Substitutions in a minibinder against a CHAP domain

The binder covered a surface made largely of loops on a CHAP domain-containing protein from Gammaproteobacteria. Aromatic side chains lay along one part of it, with two helical arginines and an aspartate nearby. The structures and the changes in binding described here all came from computation, and none was measured.

Target sequence: MDVSKFSQLLAKITRTTSTQKCARSIRVALQSSGAKIQQHPVAASDWGNTLQKLGFTKIMPQFDRPQKGDIYIIKATSKHSYGHIAGYSGSDWVSDFKQRTYDVYKDKKVTYEYYRLPN

Starting binder, a proline-rich loop followed by three helices: DPPPGDDPAASFAQASREGMTAREWLRETPDDYRAARTGVGTSPERRRRDLATFRRVRRLARREQ

Predicted structure:
Amino acid sequence: MDVSKFSQLLAKITRTTSTQKCARSIRVALQSSGAKIQQHPVAASDWGNTLQKLGFTKIMPQFDRPQKGDIYIIKATSKHSYGHIAGYSGSDWVSDFKQRTYDVYKDKKVTYEYYRLPN
Amino acid sequence: DPPPGDDPAASFAQASREGMTAREWLRETPDDYRAARTGVGTSPERRRRDLATFRRVRRLARREQ
């Protein structure tokens, strides 16, 4: 898949409020940039294996120095049972909306998974 | 602000309040029902919940015709 195209597609999302479709939005952007996704889960929380099958590597979170095409997941909790997923456009974290920051739940106890496509 | 997520029931409830029909909501990504059926990487409980939601919305969409 083309990381530059993925990031450009994310940059086109300008809405500022969620539509409860974060994994759907990331999937569509991935597929439009050349990703071949045979099967995927509904919930963002469950997307880690799907990203790894696409060639992403799970790394320690790099929120201080994100790169275009980085993807992170917030794992499900009892309060947020489906979790969250977003990709980095080069300037903003973007899901089904353009986020102000990565910590959309404002909860220090959630688990983040962070993914980067090598090279 | 509602918390972001991928809960299909919450998504449909929000879309309905905004005037979207069940048929329109289902057309936004045609893969989502298939994803719920396969349940790749998801718990049996979440799979059952997602399937129940999509089946309910599909019944509503048929009644809209």

Each variant was made from the working design, the best so far, and compared with it. Substituted residues are the binder's, and the partners they touch are the target's.

The first variant combined Asp6 to Gly with Gln14 to Leu. Asp6 had hydrogen-bonded to the target backbone at Cys22, Ala23 and Ala44, and Gln14 to that of Ser18. Predicted affinity was higher, and this became the working design. Gly6 only grazed the surface, while Leu14 rested on Thr19. Burying a carboxylate may have cost more than its bonds repaid, though the leucine could equally have helped.

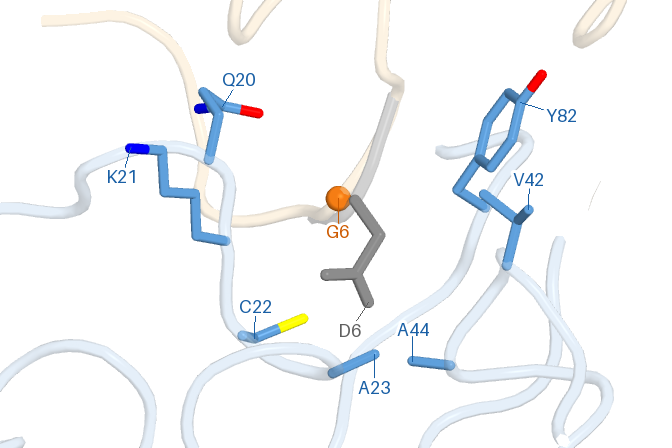
Asp6 to Gly near target Cys22, Ala23 and Ala44, with the old side chain gray, the new residue orange and the target blue. Here and below, any dashes link polar atoms that lie close in one sampled model; some don't hold up in repeat predictions, and the text doesn't count them.

Asp7 to Ser came with Arg46 to Asn. Asp7 had lain against Tyr82, and Arg46 had touched Ala43, Ser81 and Tyr82 while forming a salt bridge with target Asp46. Computed binding fell sharply. Both new residues still reached Tyr82, but the short, neutral asparagine made no salt bridge, a likely source of the loss.

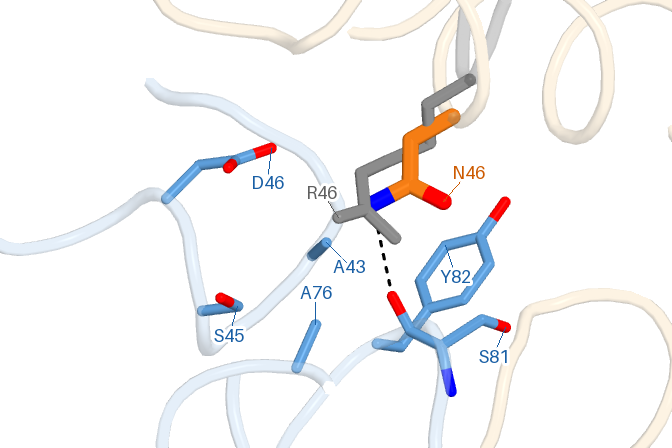
Arg46 to Asn beside target Asp46, Ser81 and Tyr82.

Pro4 to His, Asp7 to Ile and Ala35 to Asn altered residues that had rested on the Phe97, Val104 and Tyr105 cluster, on Tyr82 and on His40, respectively. The variant was predicted to bind far worse. It had no reliable placement, leaving no contacts to explain why.

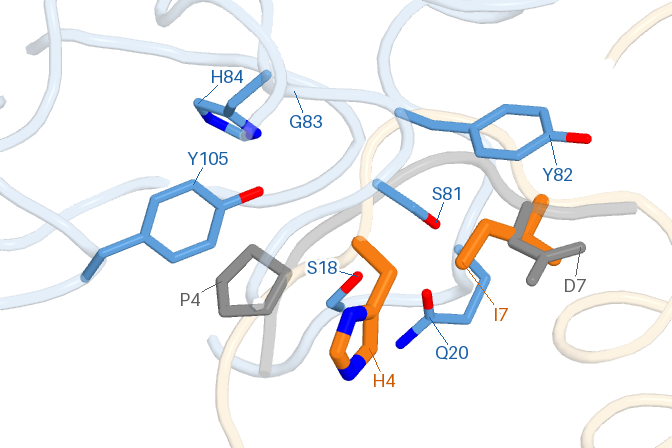
Pro4 to His and Asp7 to Ile near target Tyr82 and Tyr105.

Thr29 to Asn and Thr38 to Ser changed one residue without a steady partner and another that brushed Gln39. Predicted affinity was essentially unchanged, and neither was kept. Asn29 skimmed Lys21 and Arg24, and Ser38 skimmed Gln39 and His40, probably too lightly to matter.

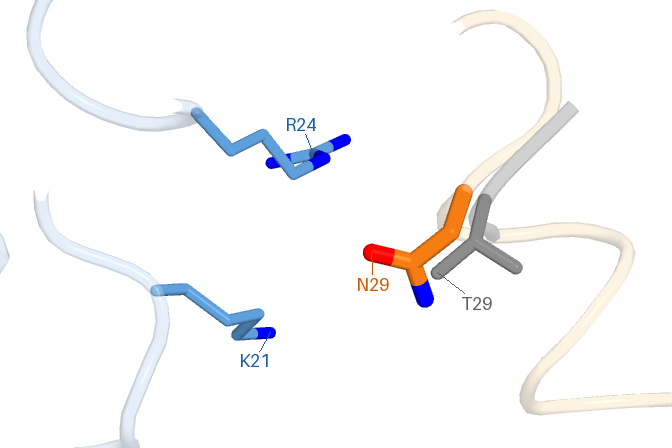
Thr29 to Asn near target Lys21 and Arg24.

Thr29 to Asn returned alongside Ala10 to Leu and Asp50 to Asn. Ala10 had touched Gln20, while Asp50 had lain on Val42 and hydrogen-bonded to Tyr82. The result was a predicted gain, and all three were carried forward. Leu10 and Asn50 kept those partners, and binder Gly5 formed backbone bonds with target Lys21 and Cys22. Leucine may have covered Gln20 better, and a neutral amide may have been cheaper to bury beside Val42.

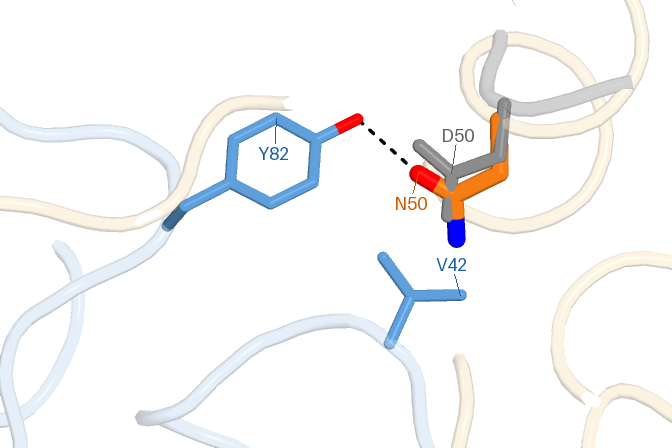
Asp50 to Asn against target Val42 and Tyr82.

Next came Gly6 to Phe, Leu10 to Thr and Thr42 to Trp. Gly6 and Leu10 had both engaged Gln20, and Thr42 had grazed Pro41 and Asp46. By the model, binding was far less likely. No dependable pose emerged; perhaps a ring could not fit where glycine had approached so closely.

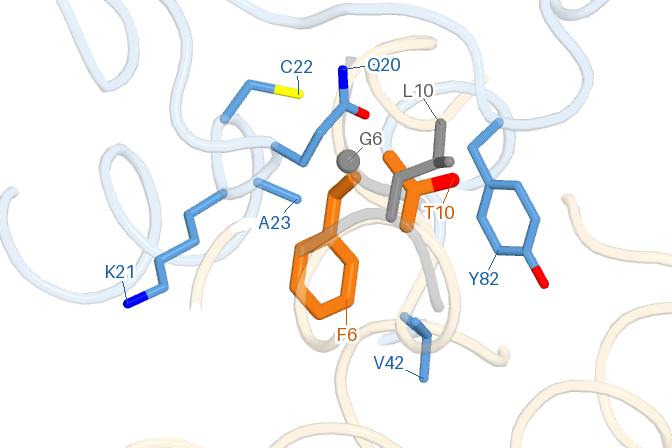
Gly6 to Phe and Leu10 to Thr, overlaid on the earlier pose near target Gln20 and Cys22.

Pro4 to His, Ser11 to Asn, Ala35 to Met and Asn50 to Asp were tried together. The old residues had contacted the Tyr105 cluster, Gln20, His40, and Val42 with Tyr82, respectively. A large predicted loss followed. Asn11 bonded to Thr19, Met35 added Gln39, and Asp50 lost Val42. His4 left the cluster for Gln20 and neighbouring prolines changed partners, suggesting that the loop had slipped out of register.

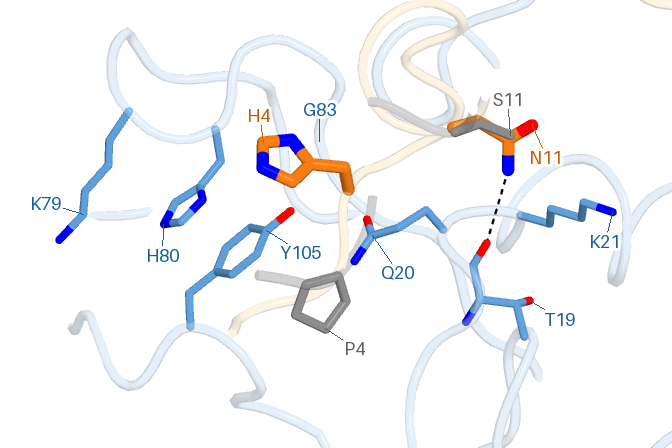
Pro4 to His and Ser11 to Asn near target Thr19, Gln20 and Tyr105, with the old binder overlaid on the new pose.

Another variant carried Asp32 to Glu, Ala35 to Gly, Thr38 to Tyr and Arg46 to Leu. Asp32 had paired with Arg27 and Arg46 with target Asp46, while Ala35 had touched His40 and Thr38 had brushed Gln39. Computed binding went down. Glu32 kept its salt bridge and Tyr38 stayed peripheral, but Gly35 scarcely reached His40 and Leu46 held only Tyr82. Losing the arginine's charge was again a plausible cause.

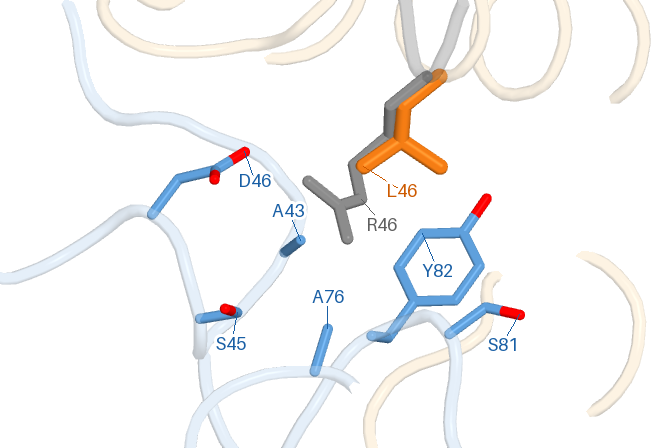
Arg46 to Leu beside target Asp46 and Tyr82.

Pro30 to Glu, Arg37 to Leu, Thr38 to Ser and Leu60 to Arg involved residues with no steady target contact, beyond Thr38 brushing Gln39. This variant was predicted to bind better and became the working design. It gained no contacts, and binder Asp32 lost its salt bridge to Arg27, so the interface did not explain the result. Removing a helical proline may have steadied the fold.

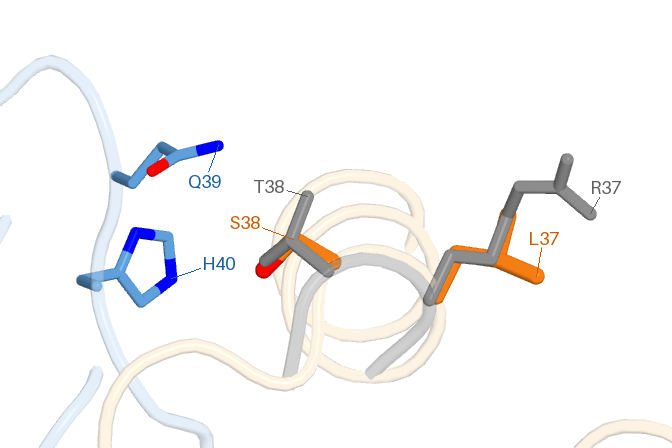
Thr38 to Ser and Arg37 to Leu near target Gln39 and His40.

Leu10 to Phe, Asp31 to Trp and Arg49 to Glu followed. Leu10 had covered Gln20, Asp31 had formed salt bridges with Arg24 and Arg27, and Arg49 had bonded to Ser81 and lain on Tyr82. Predicted affinity was much lower. Phe10 stayed on Gln20 and Trp31 spread over Arg27, Gln31 and His40, but Glu49 hardly reached Tyr82. The added packing apparently could not replace the lost polar interactions.

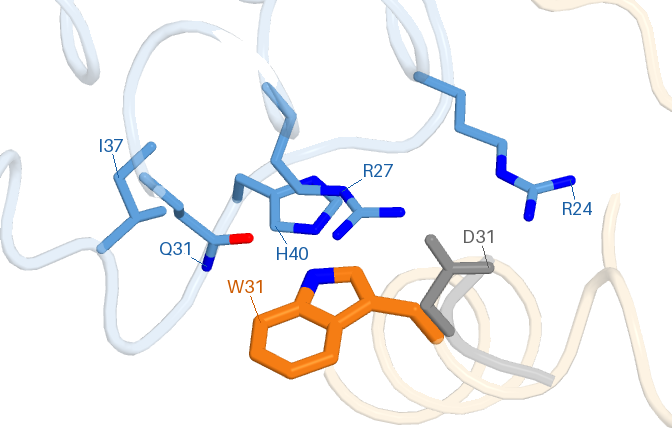
Asp31 to Trp among target Arg24, Arg27 and His40.

Pro4 to Leu, Asp7 to Met, Ala35 to Tyr and Arg46 to Pro replaced residues touching the Tyr105 cluster, Gln20 and Tyr82, His40, and target Asp46, respectively. The predicted loss was large. The model found no convincing pose, although proline at 46 would both remove the charge and probably strain the third helix.

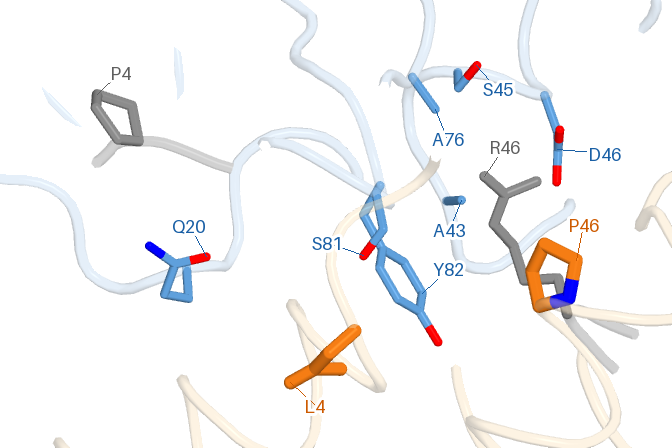
Pro4 to Leu and Arg46 to Pro, overlaid on the earlier pose near target Gln20, Asp46 and Tyr82.

Pro2 to Thr, Pro4 to Gly, Asn29 to Lys and Ser38 to Ala came as a set. Pro4 had sat in its cluster, while the others had only skimmed Gln20, Arg24 and Gln39. Computed binding dropped steeply. The placement was uncertain, but removing two prolines may have left the loop too flexible.

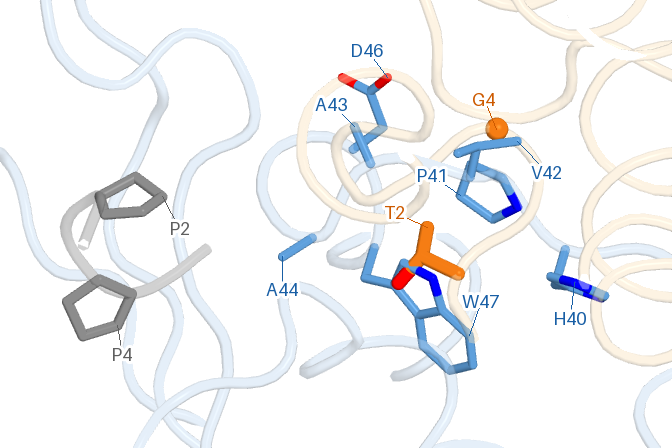
Pro4 to Gly and Pro2 to Thr, overlaid on the earlier pose, with target His40, Val42 and Trp47.

Pro4 to Leu was then joined with Asp7 to Lys and Ser11 to Asn. Besides Pro4's cluster contacts, Asp7 had engaged Gln20 and Tyr82, and Ser11 had touched Gln20. The model made this variant much less likely to bind. Lys7 retained Tyr82 and Asn11 bonded to Thr19, but Leu4 barely met Tyr105 and binder Pro3 lost its packing. Hydrophobicity alone seemed a poor substitute for proline's rigid ring.

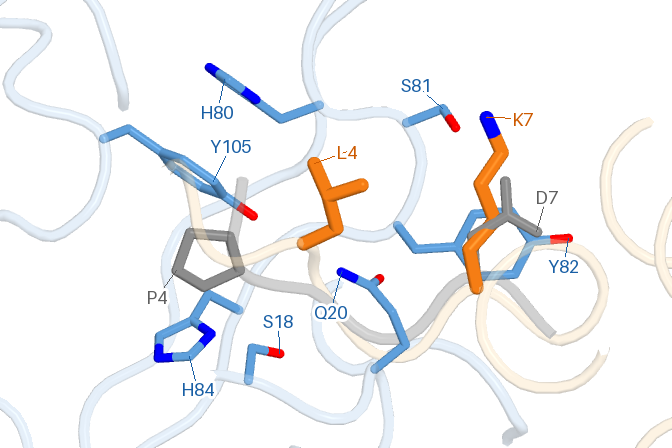
Pro4 to Leu and Asp7 to Lys near target Gln20, Tyr82 and Tyr105.

Gly5 to Ser, Pro8 to Ile and Ala35 to Phe changed a backbone partner of Lys21, a ring lying on Val42 and Tyr82, and a methyl against His40. Predicted affinity fell a long way. No trustworthy pose remained, so crowding by the larger side chains was only a guess.

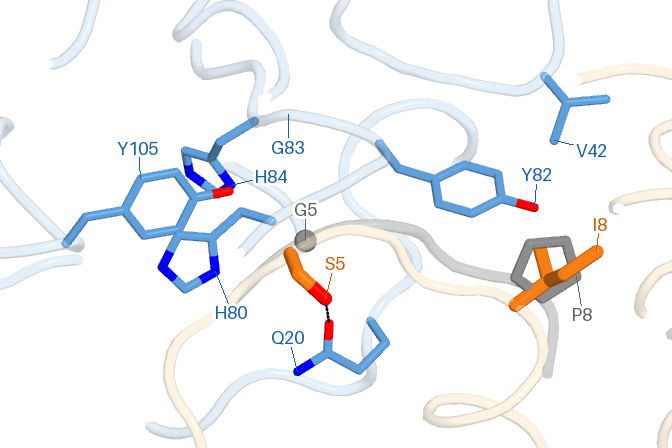
Gly5 to Ser and Pro8 to Ile near target Gln20, Val42 and Tyr82.

Asp31 to Ser and Ala35 to Arg altered the partner of Arg24 and Arg27 and the residue against His40. The pair was predicted to bind much worse. Ser31 bonded to His40, and Arg35 lay on it while reaching the backbone of target Gln38. Trading salt bridges for extra positive charge near two arginines was probably unfavorable.

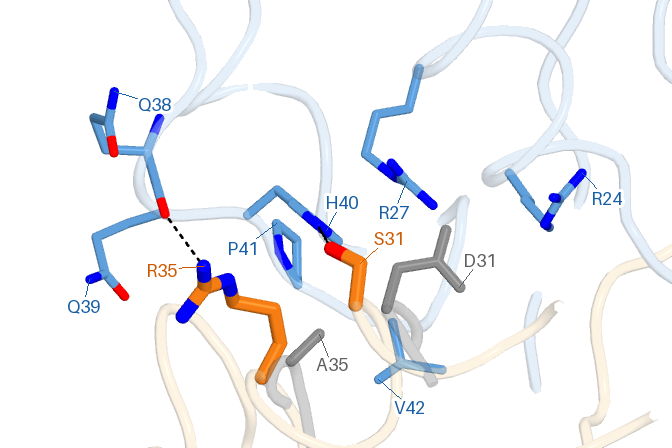
Ala35 to Arg and Asp31 to Ser near target Arg24, Arg27 and His40.

Pro3 to His was combined with Thr42 to Tyr and Arg49 to Leu. Pro3 had rested on His80 and Tyr105, Thr42 had grazed Pro41 and Asp46, and Arg49 had held Ser81 and Tyr82. Computed binding went far down. With no credible pose, the cause could not be assigned.

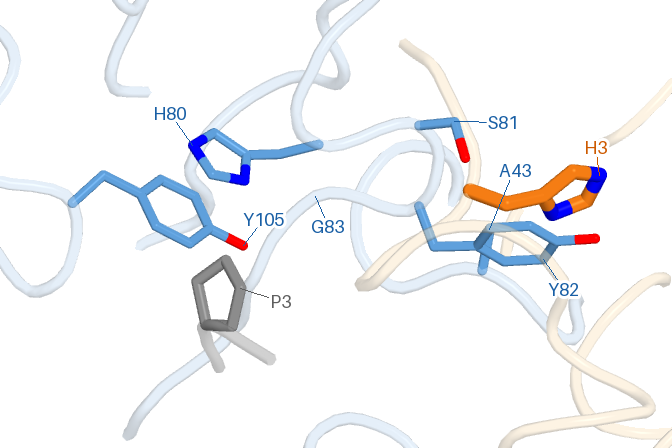
Pro3 to His, overlaid on the earlier pose near target His80 and Tyr105.

Pro3 to Gly, Pro4 to Lys, Gly5 to Arg and Asn29 to Lys rewrote the stretch contacting His80, Tyr105 and Lys21, plus a residue skimming Arg24. This gave a large predicted loss. The binder had no settled position, perhaps because the loop lost rigidity while positive charge accumulated near basic target residues.

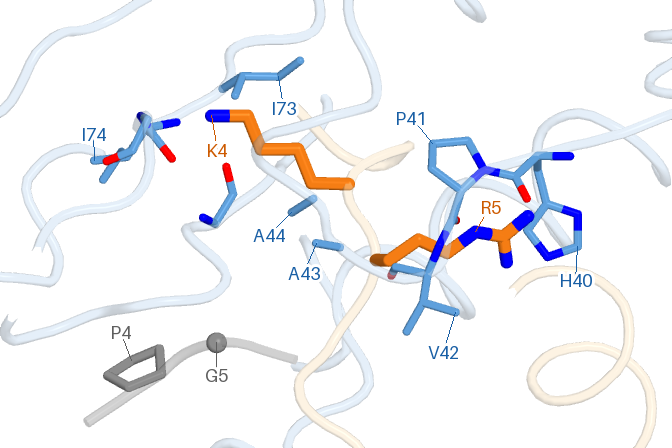
Pro4 to Lys and Gly5 to Arg, overlaid on the earlier pose, with target His40, Val42 and His84.

The best design overall carried Gly6, Leu10, Leu14, Asn29, Glu30, Leu37, Ser38, Asn50 and Arg60. It had a confidently modelled interface and was predicted to bind far better than the start.

Final sequence: DPPPGGDPALSFALASREGMTAREWLRENEDDYRAALSGVGTSPERRRRNLATFRRVRRRARREQ

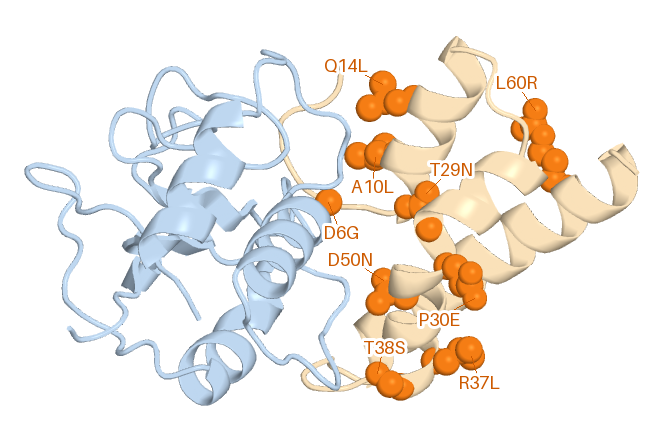
The final complex, target pale blue and binder pale orange, with side chains that differ from the start as orange spheres.

No substitution was tested alone, so these preferences are inferences. The predictions favored a compact binder loop, with Pro3 and Pro4 on the target's aromatic patch around Tyr105 and glycines at 5 and 6 bonding to the Gln20 and Lys21 stretch. They favored leucines at binder positions 10 and 14 over that same target loop, and Asp7, Pro8, Arg49 and a neutral Asn50 around target Tyr82. They also favored complementary charges, with binder Asp31 facing target Arg24 and Arg27, and binder Arg46 facing target Asp46. The changes to avoid, by these predictions, were replacing Pro4, removing either of those two charges, enlarging the loop glycines or Thr42, and exchanging the small Ala35 that lay against target His40.